# Designing a minibinder for a glutaredoxin-like domain

The target is a glutaredoxin-like domain protein from Chloroflexota.

Target sequence: MALMQEKDRKAVQGAFTGLNRPVDIVLFTSAESGEYSEVTQELLQEVVALHPMLSLHVYDLDQDSAYAAELGVDKAPGIVFLVGEERQNHGLRFAGLPSGYEFASLIEAIRLAGGAVQPDLQPATMALLETIQSPMHLQVFVTPTCPYCPRAVVMAYRLALASPYISAEGIEVTEFPELGDRYAVMGVPKTVIDDLVHIEGAVPEGMMVNKLREAIAAAA

Starting minibinder: SEKLKLIVLVIRDKEKGKVRLVVSIVEGGIERLYEYFKDDMNEEEIEEFLKEKFGENIEVEFFFLNN

A model of the two together, with the target as the first chain:
């Protein structure tokens, strides 16, 4: 039973025009996440079949815990987009089933990782990123029904691709309610930078730059 | 004067006969979330429950995680 309709398959194939390097999609599953891991794997299998630059590599979060830790994955379903023939980890991750509006986040993550689109950040943003010299992690909390959420996830992915110190994880919050509670997620999208700075809503790049400055200052 | 629009994500646990409702209101670019854990309910029962919580003047759109 196919998860994508024919019109969606054609749209995705079109969106993958311009992929110019491999994207190895790594999925960590677990028994605890049950149906969510199964459906996520099926969805990803359908997606990678649409372009020869894409491949899916499935692991178990518990049995393959050393590899999960290497890639920064601590939740299942846990998705990592590795870039190019060298399988470079730019910290592009998604936790949960990327369904509903988050399917757009999945497709755009692949397009970014595969070079079909560029991060395309403003010069002021790039200049700020060059000042970052220690790890910084962005968690973007979303739900499948949230039309504004992909914008926030994709913003974080663009930042992660542009800086070796930034990692970005979209998190489908209903699958991980303890994280939602920890960060007081009362609305989505919500971006949390290193437990220091909280951002409500999908914000323009200029405001994101200000929030990154706040996080840098708070860490000092 | 306008109805309050609720988007309801319905997550069913068939084995336990339970349902988790994630009710959201889209306002100003943010989806505000309200969560309820209940015994399993059909859509009519869910709407009646939500009228009790949010008032009679509501419009409900259901979304199911069946992918």
């Amino acid at each position: 039973m196919a998860l994508m309709q024919e019109k969606d398959r054609k749209a995705v194939q079109g969106a993958f025009t311009g992929l110019n390097r491999p994207v190895d999609i790594v999925l960590f599953t677990s028994a605890e996440s049950g149906e969510y891991s199964e459906v996520t794997q099926e969805l990803l299998q359908e997606v990678v079949a649409l372009h020869p630059m894409l491949s899916l590599h499935v692991y178990d979060l518990d049995q393959d815990s050393a590899y999960a830790a290497e890639l920064g994955v601590d939740k299942a379903p846990g998705i990592v987009f590795l870039v190019g023939e060298e399988r470079q980890n730019h910290g592009l991750r998604f936790a949960g089933l990327p369904s509903g509006y988050e399917f757009a986040s999945l497709i755009e993550a692949i397009r970014l990782a595969g070079g079909a689109v560029q991060p395309d950040l403003q010069p002021a943003t790039m200049a700020l990123l060059e000042t970052i010299q220690s790890p910084m992690h962005l968690q973007v909390f979303v739900t499948p029904t949230c039309p504004y959420c992909p914008r926030a996830v994709v913003m974080a992915y663009r930042l992660a691709l542009a800086s070796p110190y930034i990692s970005a994880e979209g998190i489908e919050v209903t699958e991980f309610p303890e994280l939602g509670d920890r960060y007081a997620v009362m609305g989505v999208p919500k971006t949390v930078i290193d437990d220091l700075v909280h951002i409500e809503g999908a914000v323009p790049e200029g405001m994101m730059v200000n929030k990154l400055r706040e996080a840098i200052a708070a860490a000092a | 004067s306008e109805k309050l629009k609720l988007i309801v994500l319905v997550i069913r646990d068939k084995e336990k006969g339970k349902v988790r409702l994630v009710v959201s209101i889209v306002e100003g670019g943010i989806e505000r979330l309200y969560e309820y854990f209940k015994d399993d309910m059909n859509e009519e029962e869910i709407e009646e429950f939500l009228k009790e919580k949010f008032g009679e003047n509501i419009e409900v759109e259901f979304f199911f995680l069946n992918n």

All structures here are computed rather than measured, as is every verdict on whether a mutation strengthens, weakens or maintains binding.

## The binder strands facing target V188, T145 and T174

Round 1. What does L33E, in binder strand 3, do to the starting design?

Result: It is predicted to impair binding severely. L33 rests against target T143 and V188 and forms a backbone hydrogen bond with target M186. With glutamate, the binder cannot be placed reliably, perhaps because a charge is costly against this largely nonpolar patch. The starting design remains the template, the running best on which each mutation is made.

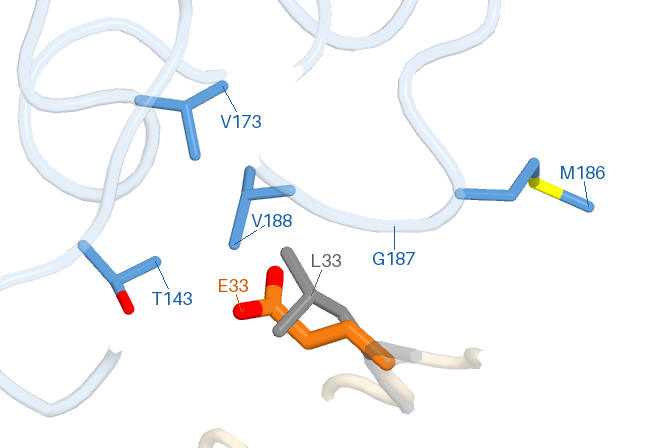
L33E laid onto the template's pose near target T143, M186 and V188, with the old side chain gray, the new one orange and target residues blue. Here and below, any dashes link polar atoms that lie close in one sampled model; the text counts only contacts that most of the models share.

Round 2. How does I7L, in strand 1, compare?

Result: It ranks about level with the template. Both isomers lean on target T145. Binder L9 adds a contact with target T174, and binder L33 with target G187, but these bring no clear advantage, so I7 stays.

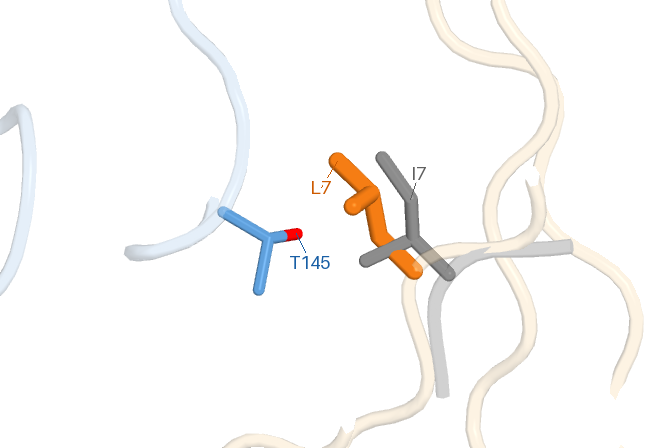
I7L beside target T145.

Round 3. What happens with R20L in strand 2?

Result: The mutation is expected to reduce affinity. R20 lies against target T174 and hydrogen-bonds to its backbone. A leucine side chain cannot make that bond, a plausible cause, although the variant's modelled position is too uncertain to confirm it.

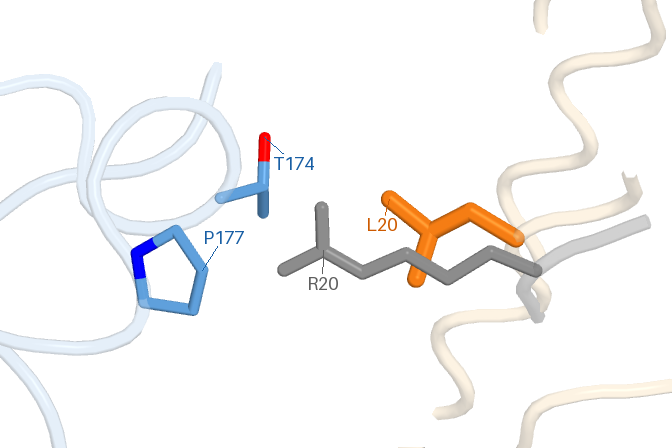
R20L overlaid on the template's pose, with target T174 and P177.

Round 4. And R20G, at the same position?

Result: The calculation strongly disfavors it, and again yields no dependable arrangement. Glycine gives up both arginine's polar tip and the carbon chain that can cover target T174, and it tends to destabilize strands. Either difference could explain why it fares worse than leucine. R20 is retained.

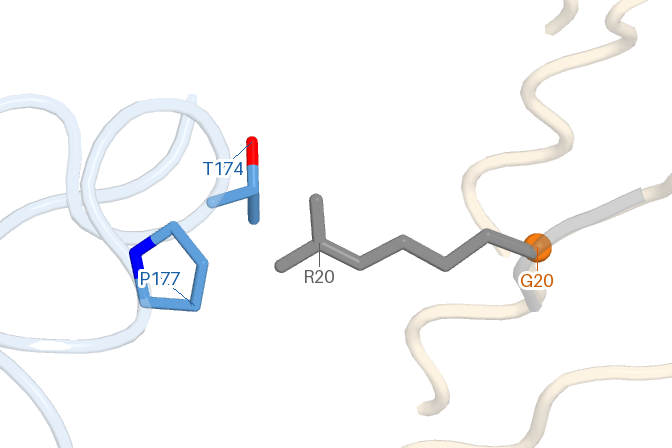
R20G placed on the template's pose near target T174 and P177.

## Binder strand 3 and the C-terminal loop

Round 5. What is the effect of I30K in strand 3?

Result: It is predicted to diminish binding. I30 sits against target G187, E200 and G201. Lysine might seem a natural partner for that glutamate, but the variant has no trustworthy pose to show such a pairing. The template keeps isoleucine.

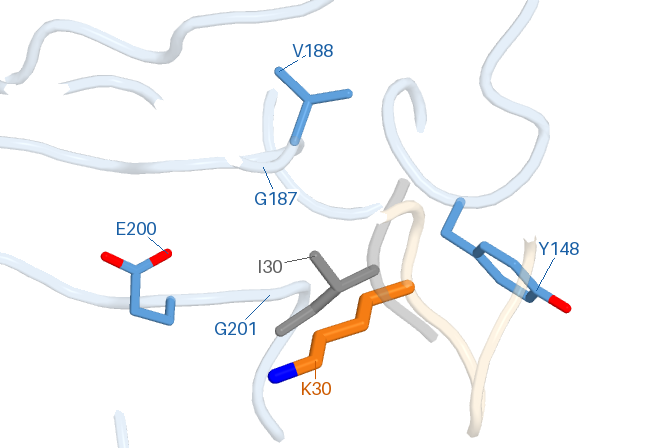
I30K with target G187, E200 and G201.

Round 6. How does L33K fare?

Result: It ranks far lower. Leucine's fit against target T143 and V188 gives way to an uncertain complex, as it does with glutamate. Since opposite charges fare alike, the likely problem is the loss of a hydrophobic side chain, whatever the sign of its replacement.

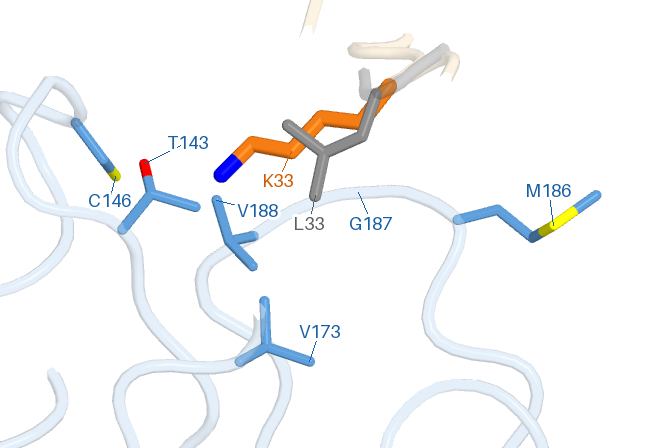
L33K superimposed on the template's pose, with target T143, M186 and V188.

Round 7. What does N66F do in the binder's C-terminal loop?

Result: It is expected to enhance affinity greatly. N66 has no lasting contact with the target, whereas F66 nestles against target E35, Y36 and V39 on a helix and L97 on a loop. The ring probably buries nonpolar surface that the small, polar asparagine leaves uncovered. Binder L9 also picks up target P144. This variant becomes the template.

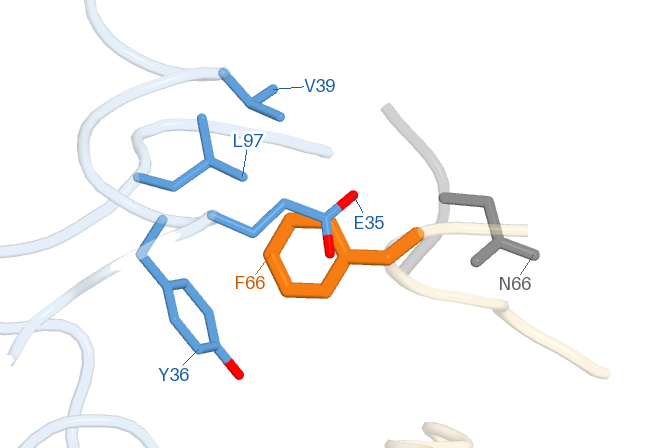
N66F among target E35, Y36, V39 and L97.

## Around target T174, E200 and G100

Round 8. With F66 in place, what follows from V22S in strand 2?

Result: Predicted binding falls sharply. V22 sits snugly against target T174, while serine only grazes it. Valine's methyl groups suit the nonpolar side of a threonine, and its branched shape favors strands, so serine may cost both contact and stability. V22 stays.

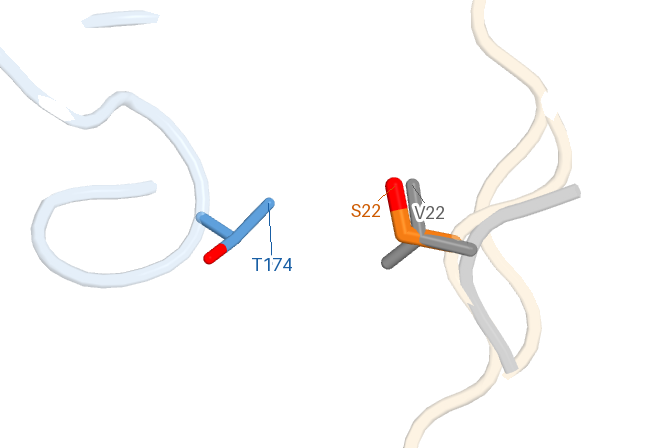
V22S next to target T174.

Round 9. How does I30K behave on the template that carries F66?

Result: It is again disfavored by the calculation. This time the lysine can be placed, and it merely brushes target Y148, V188, P189, E200 and G201. Binder L33 gains contact with target G187, but binder E31 loses its hydrogen bond to target T145. Isoleucine's compact fit seems worth more than lysine's loose reach.

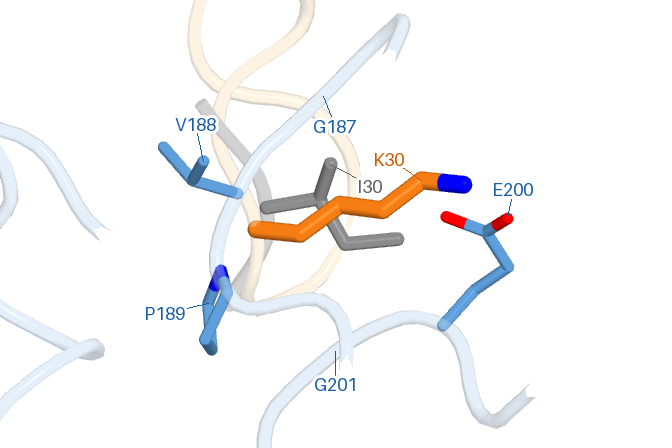
I30K near target V188, P189, E200 and G201.

Round 10. What about F63L in strand 4?

Result: The mutation is predicted to impair binding. In this template F63 covers target G100 and T145, while leucine meets P144 and T145. Binder S24 gains a hydrogen bond to target T145 as binder E31 loses its own, and binder F66 slips off target L97. The ring's reach toward target G100 may be what matters, and F63 is kept.

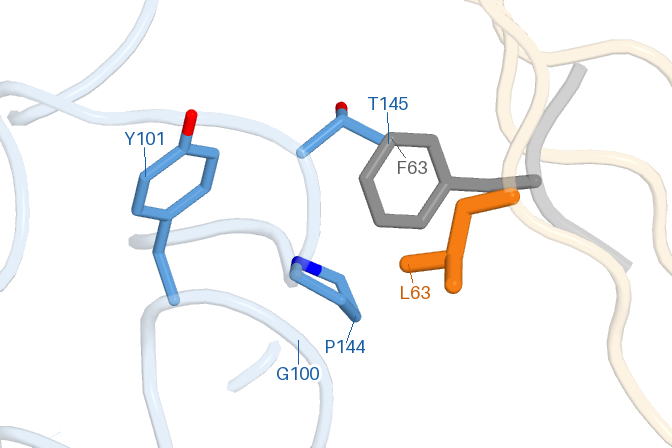
F63L with target G100, Y101, P144 and T145.

## Around target Y148

Round 11. How does E31F, in strand 3, change things?

Result: It is predicted to improve binding. E31 hydrogen-bonds to target T143, T145 and the backbone of C146. Phenylalanine gives those bonds up and lies against target C146, P147 and Y148, keeping the backbone pairing with target V188. Binder I30 loses touch with target G201. Proline and tyrosine are good partners for an aromatic ring, and glutamate's bonds may not have repaid the cost of stripping water from its charge. F31 joins the template.

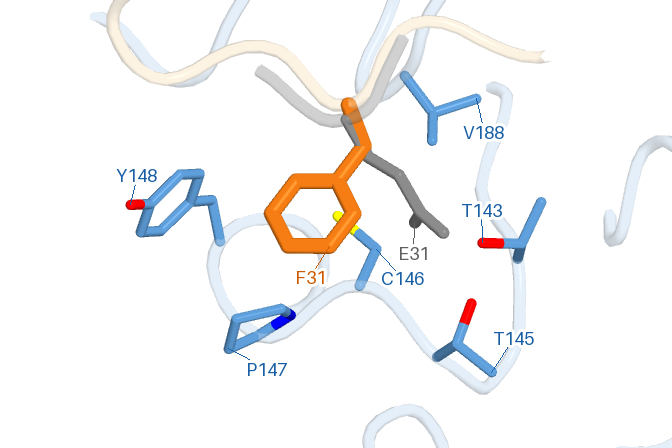
E31F beside target T145, C146, P147, Y148 and V188.

Round 12. What comes of V26E in strand 2?

Result: It ranks higher. V26 hardly reaches target Y148 in this template, whereas the longer glutamate rests against the tyrosine and hydrogen-bonds to it. A charged residue probably works here because it finds a polar partner while adding surface contact. E26 is carried forward with F31 and F66.

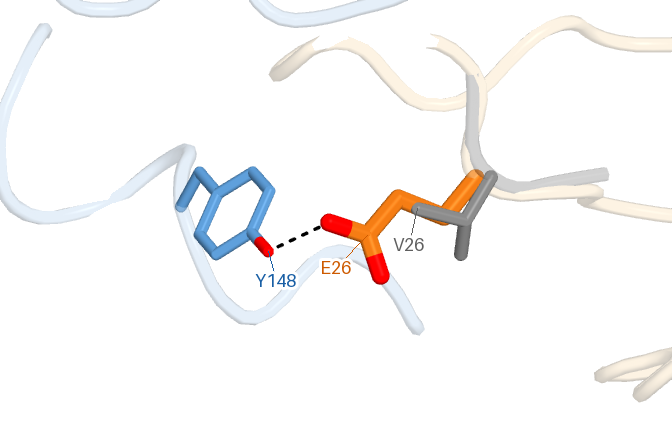
V26E next to target Y148.

## The surface around target T143, P144 and T145

Round 13. Does L9H, in strand 1, make a difference?

Result: Expected affinity is essentially unchanged. L9 presses on target P144 and T145, while histidine only skims P144 and T174. Binder L65 gains a contact with target L97, which might offset the looser fit. The template keeps L9.

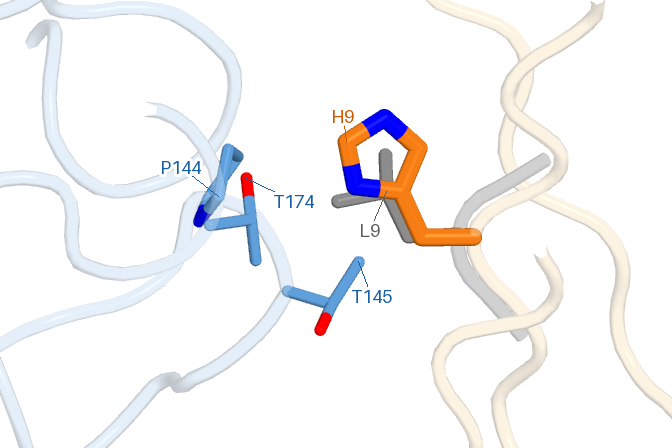
L9H with target P144, T145 and T174.

Round 14. Where does V22L rank?

Result: It comes out about even with the template. Leucine keeps the contact with target T174 and adds T143. Binder F63 gains target Y101, but binder L9 leaves target T145 and binder F66 leaves target L97. Taken with V22S, this suggests that nonpolar character matters more here than exact size. V22 remains.

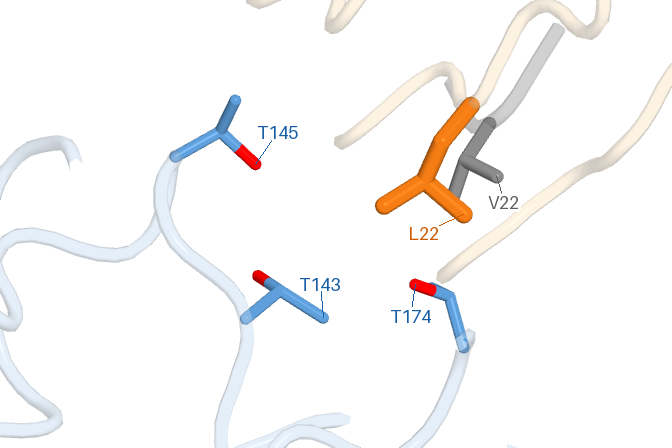
V22L near target T143, T145 and T174.

Round 15. What does the calculation make of F63Y?

Result: It is neither favored nor disfavored. Tyrosine preserves the ring's contacts with target G100, P144 and T145 and adds a hydrogen bond to the G100 backbone. That bond may simply replace one to water. Given the F63L outcome, the ring appears to be the useful part, and F63 stays.

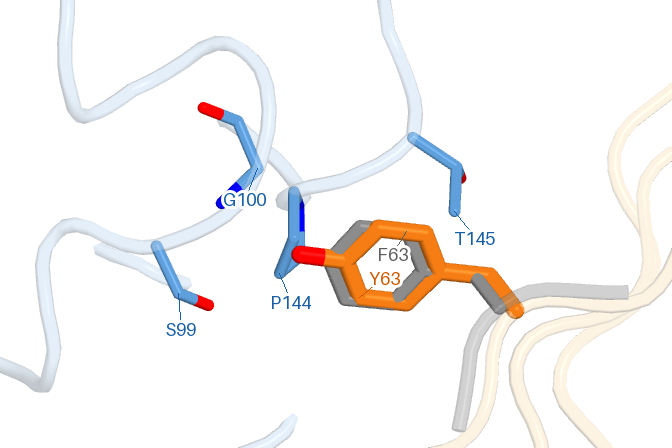
F63Y beside target G100, P144 and T145.

Round 16. What is the effect of S24A in strand 2?

Result: Predicted binding stays about the same. S24 hydrogen-bonds to target T145, which alanine scarcely reaches. Contacts also lapse between binder L9 and target T145, and between the binder's L33 side chain and target M186. The contacts do not explain why these losses are tolerated. S24 is retained.

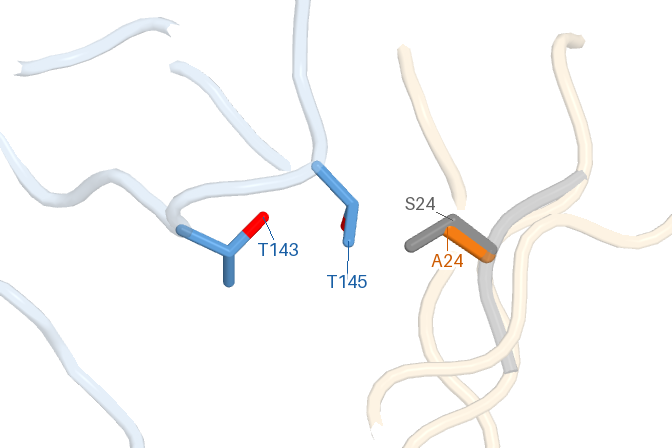
S24A with target T143 and T145.

Round 17. How does L33R fare in strand 3?

Result: It is expected to reduce affinity. Arginine keeps the backbone pairing with target M186, touches V173 and hydrogen-bonds to the backbone of V185, but gives up leucine's close fit against target T143, M186 and V188. As with glutamate and lysine, a charged side chain seems a poor substitute on this patch, so L33 stays.

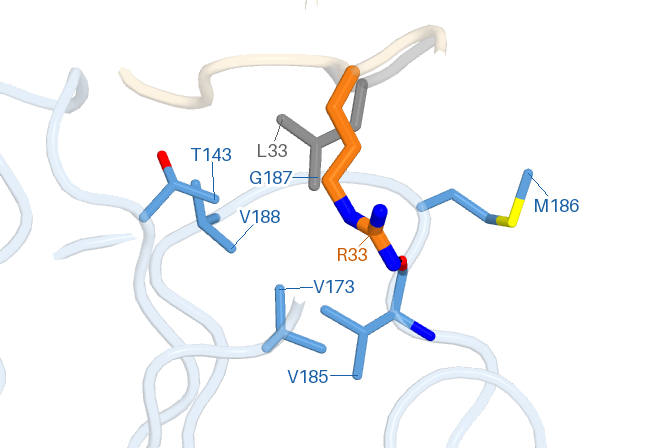
L33R among target T143, V173, V185, M186 and V188.

Round 18. What happens with S24T?

Result: The ranking hardly moves. Threonine keeps serine's hydrogen bond to target T145. Binder F63 gains target Y101, while binder E26 loses both its bond and its contact with target Y148. These shifts may cancel, though the contacts alone cannot settle that. The template is unchanged.

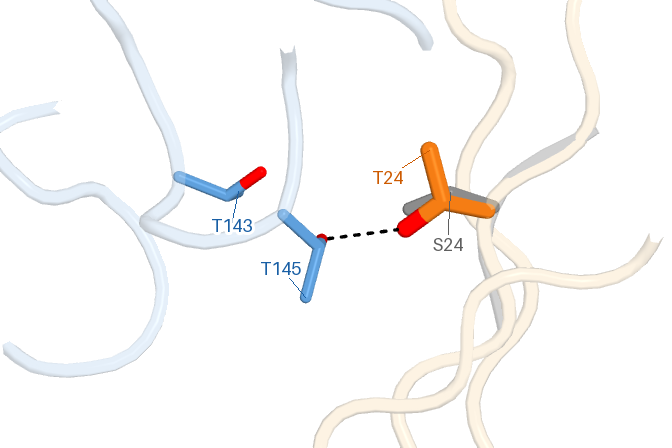
S24T near target T143 and T145.

## The interface as a whole

The best design of the series carries V26E+E31F+N66F and ranks far higher than the start, with a confidently predicted interface.

Final sequence: SEKLKLIVLVIRDKEKGKVRLVVSIEEGGIFRLYEYFKDDMNEEEIEEFLKEKFGENIEVEFFFLFN

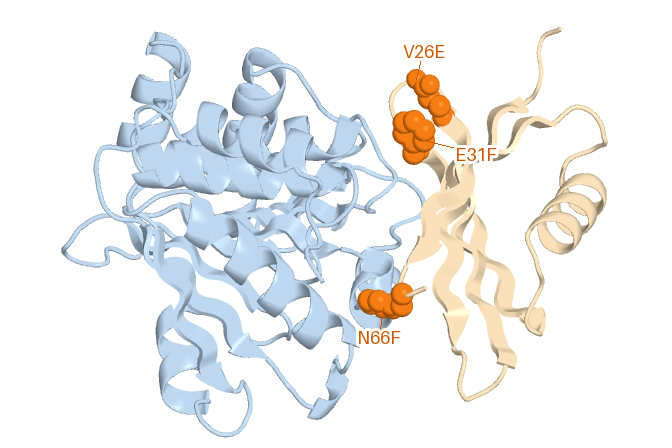
The whole final complex, with the target pale blue, the binder pale orange and the side chains of V26E+E31F+N66F as orange spheres.

The predictions favor aromatic rings at three binder positions. F66, the largest single gain, covers target E35, Y36, V39 and L97. F31 meets target P147 and Y148. Position 63 spans target G100, P144 and T145 about equally well with phenylalanine or tyrosine. Alongside the rings, the predictions favor aliphatic side chains on the binder: leucine at 33, isoleucine at 30, and valine or leucine at 22.

The favored polar contacts have specific partners. Binder R20 bonds to the backbone of target T174, binder E26 bonds to target Y148, and the backbone of binder residues 31 and 33 pairs with target V188 and M186. An extra hydrogen bond does not by itself raise predicted affinity, and binder positions 7, 9 and 24 tolerate the substitutions tried.

What the predictions advise against in the binder is a charge at 33, lysine at 30, serine at 22, leucine in place of the ring at 63, and trading R20 for leucine or glycine.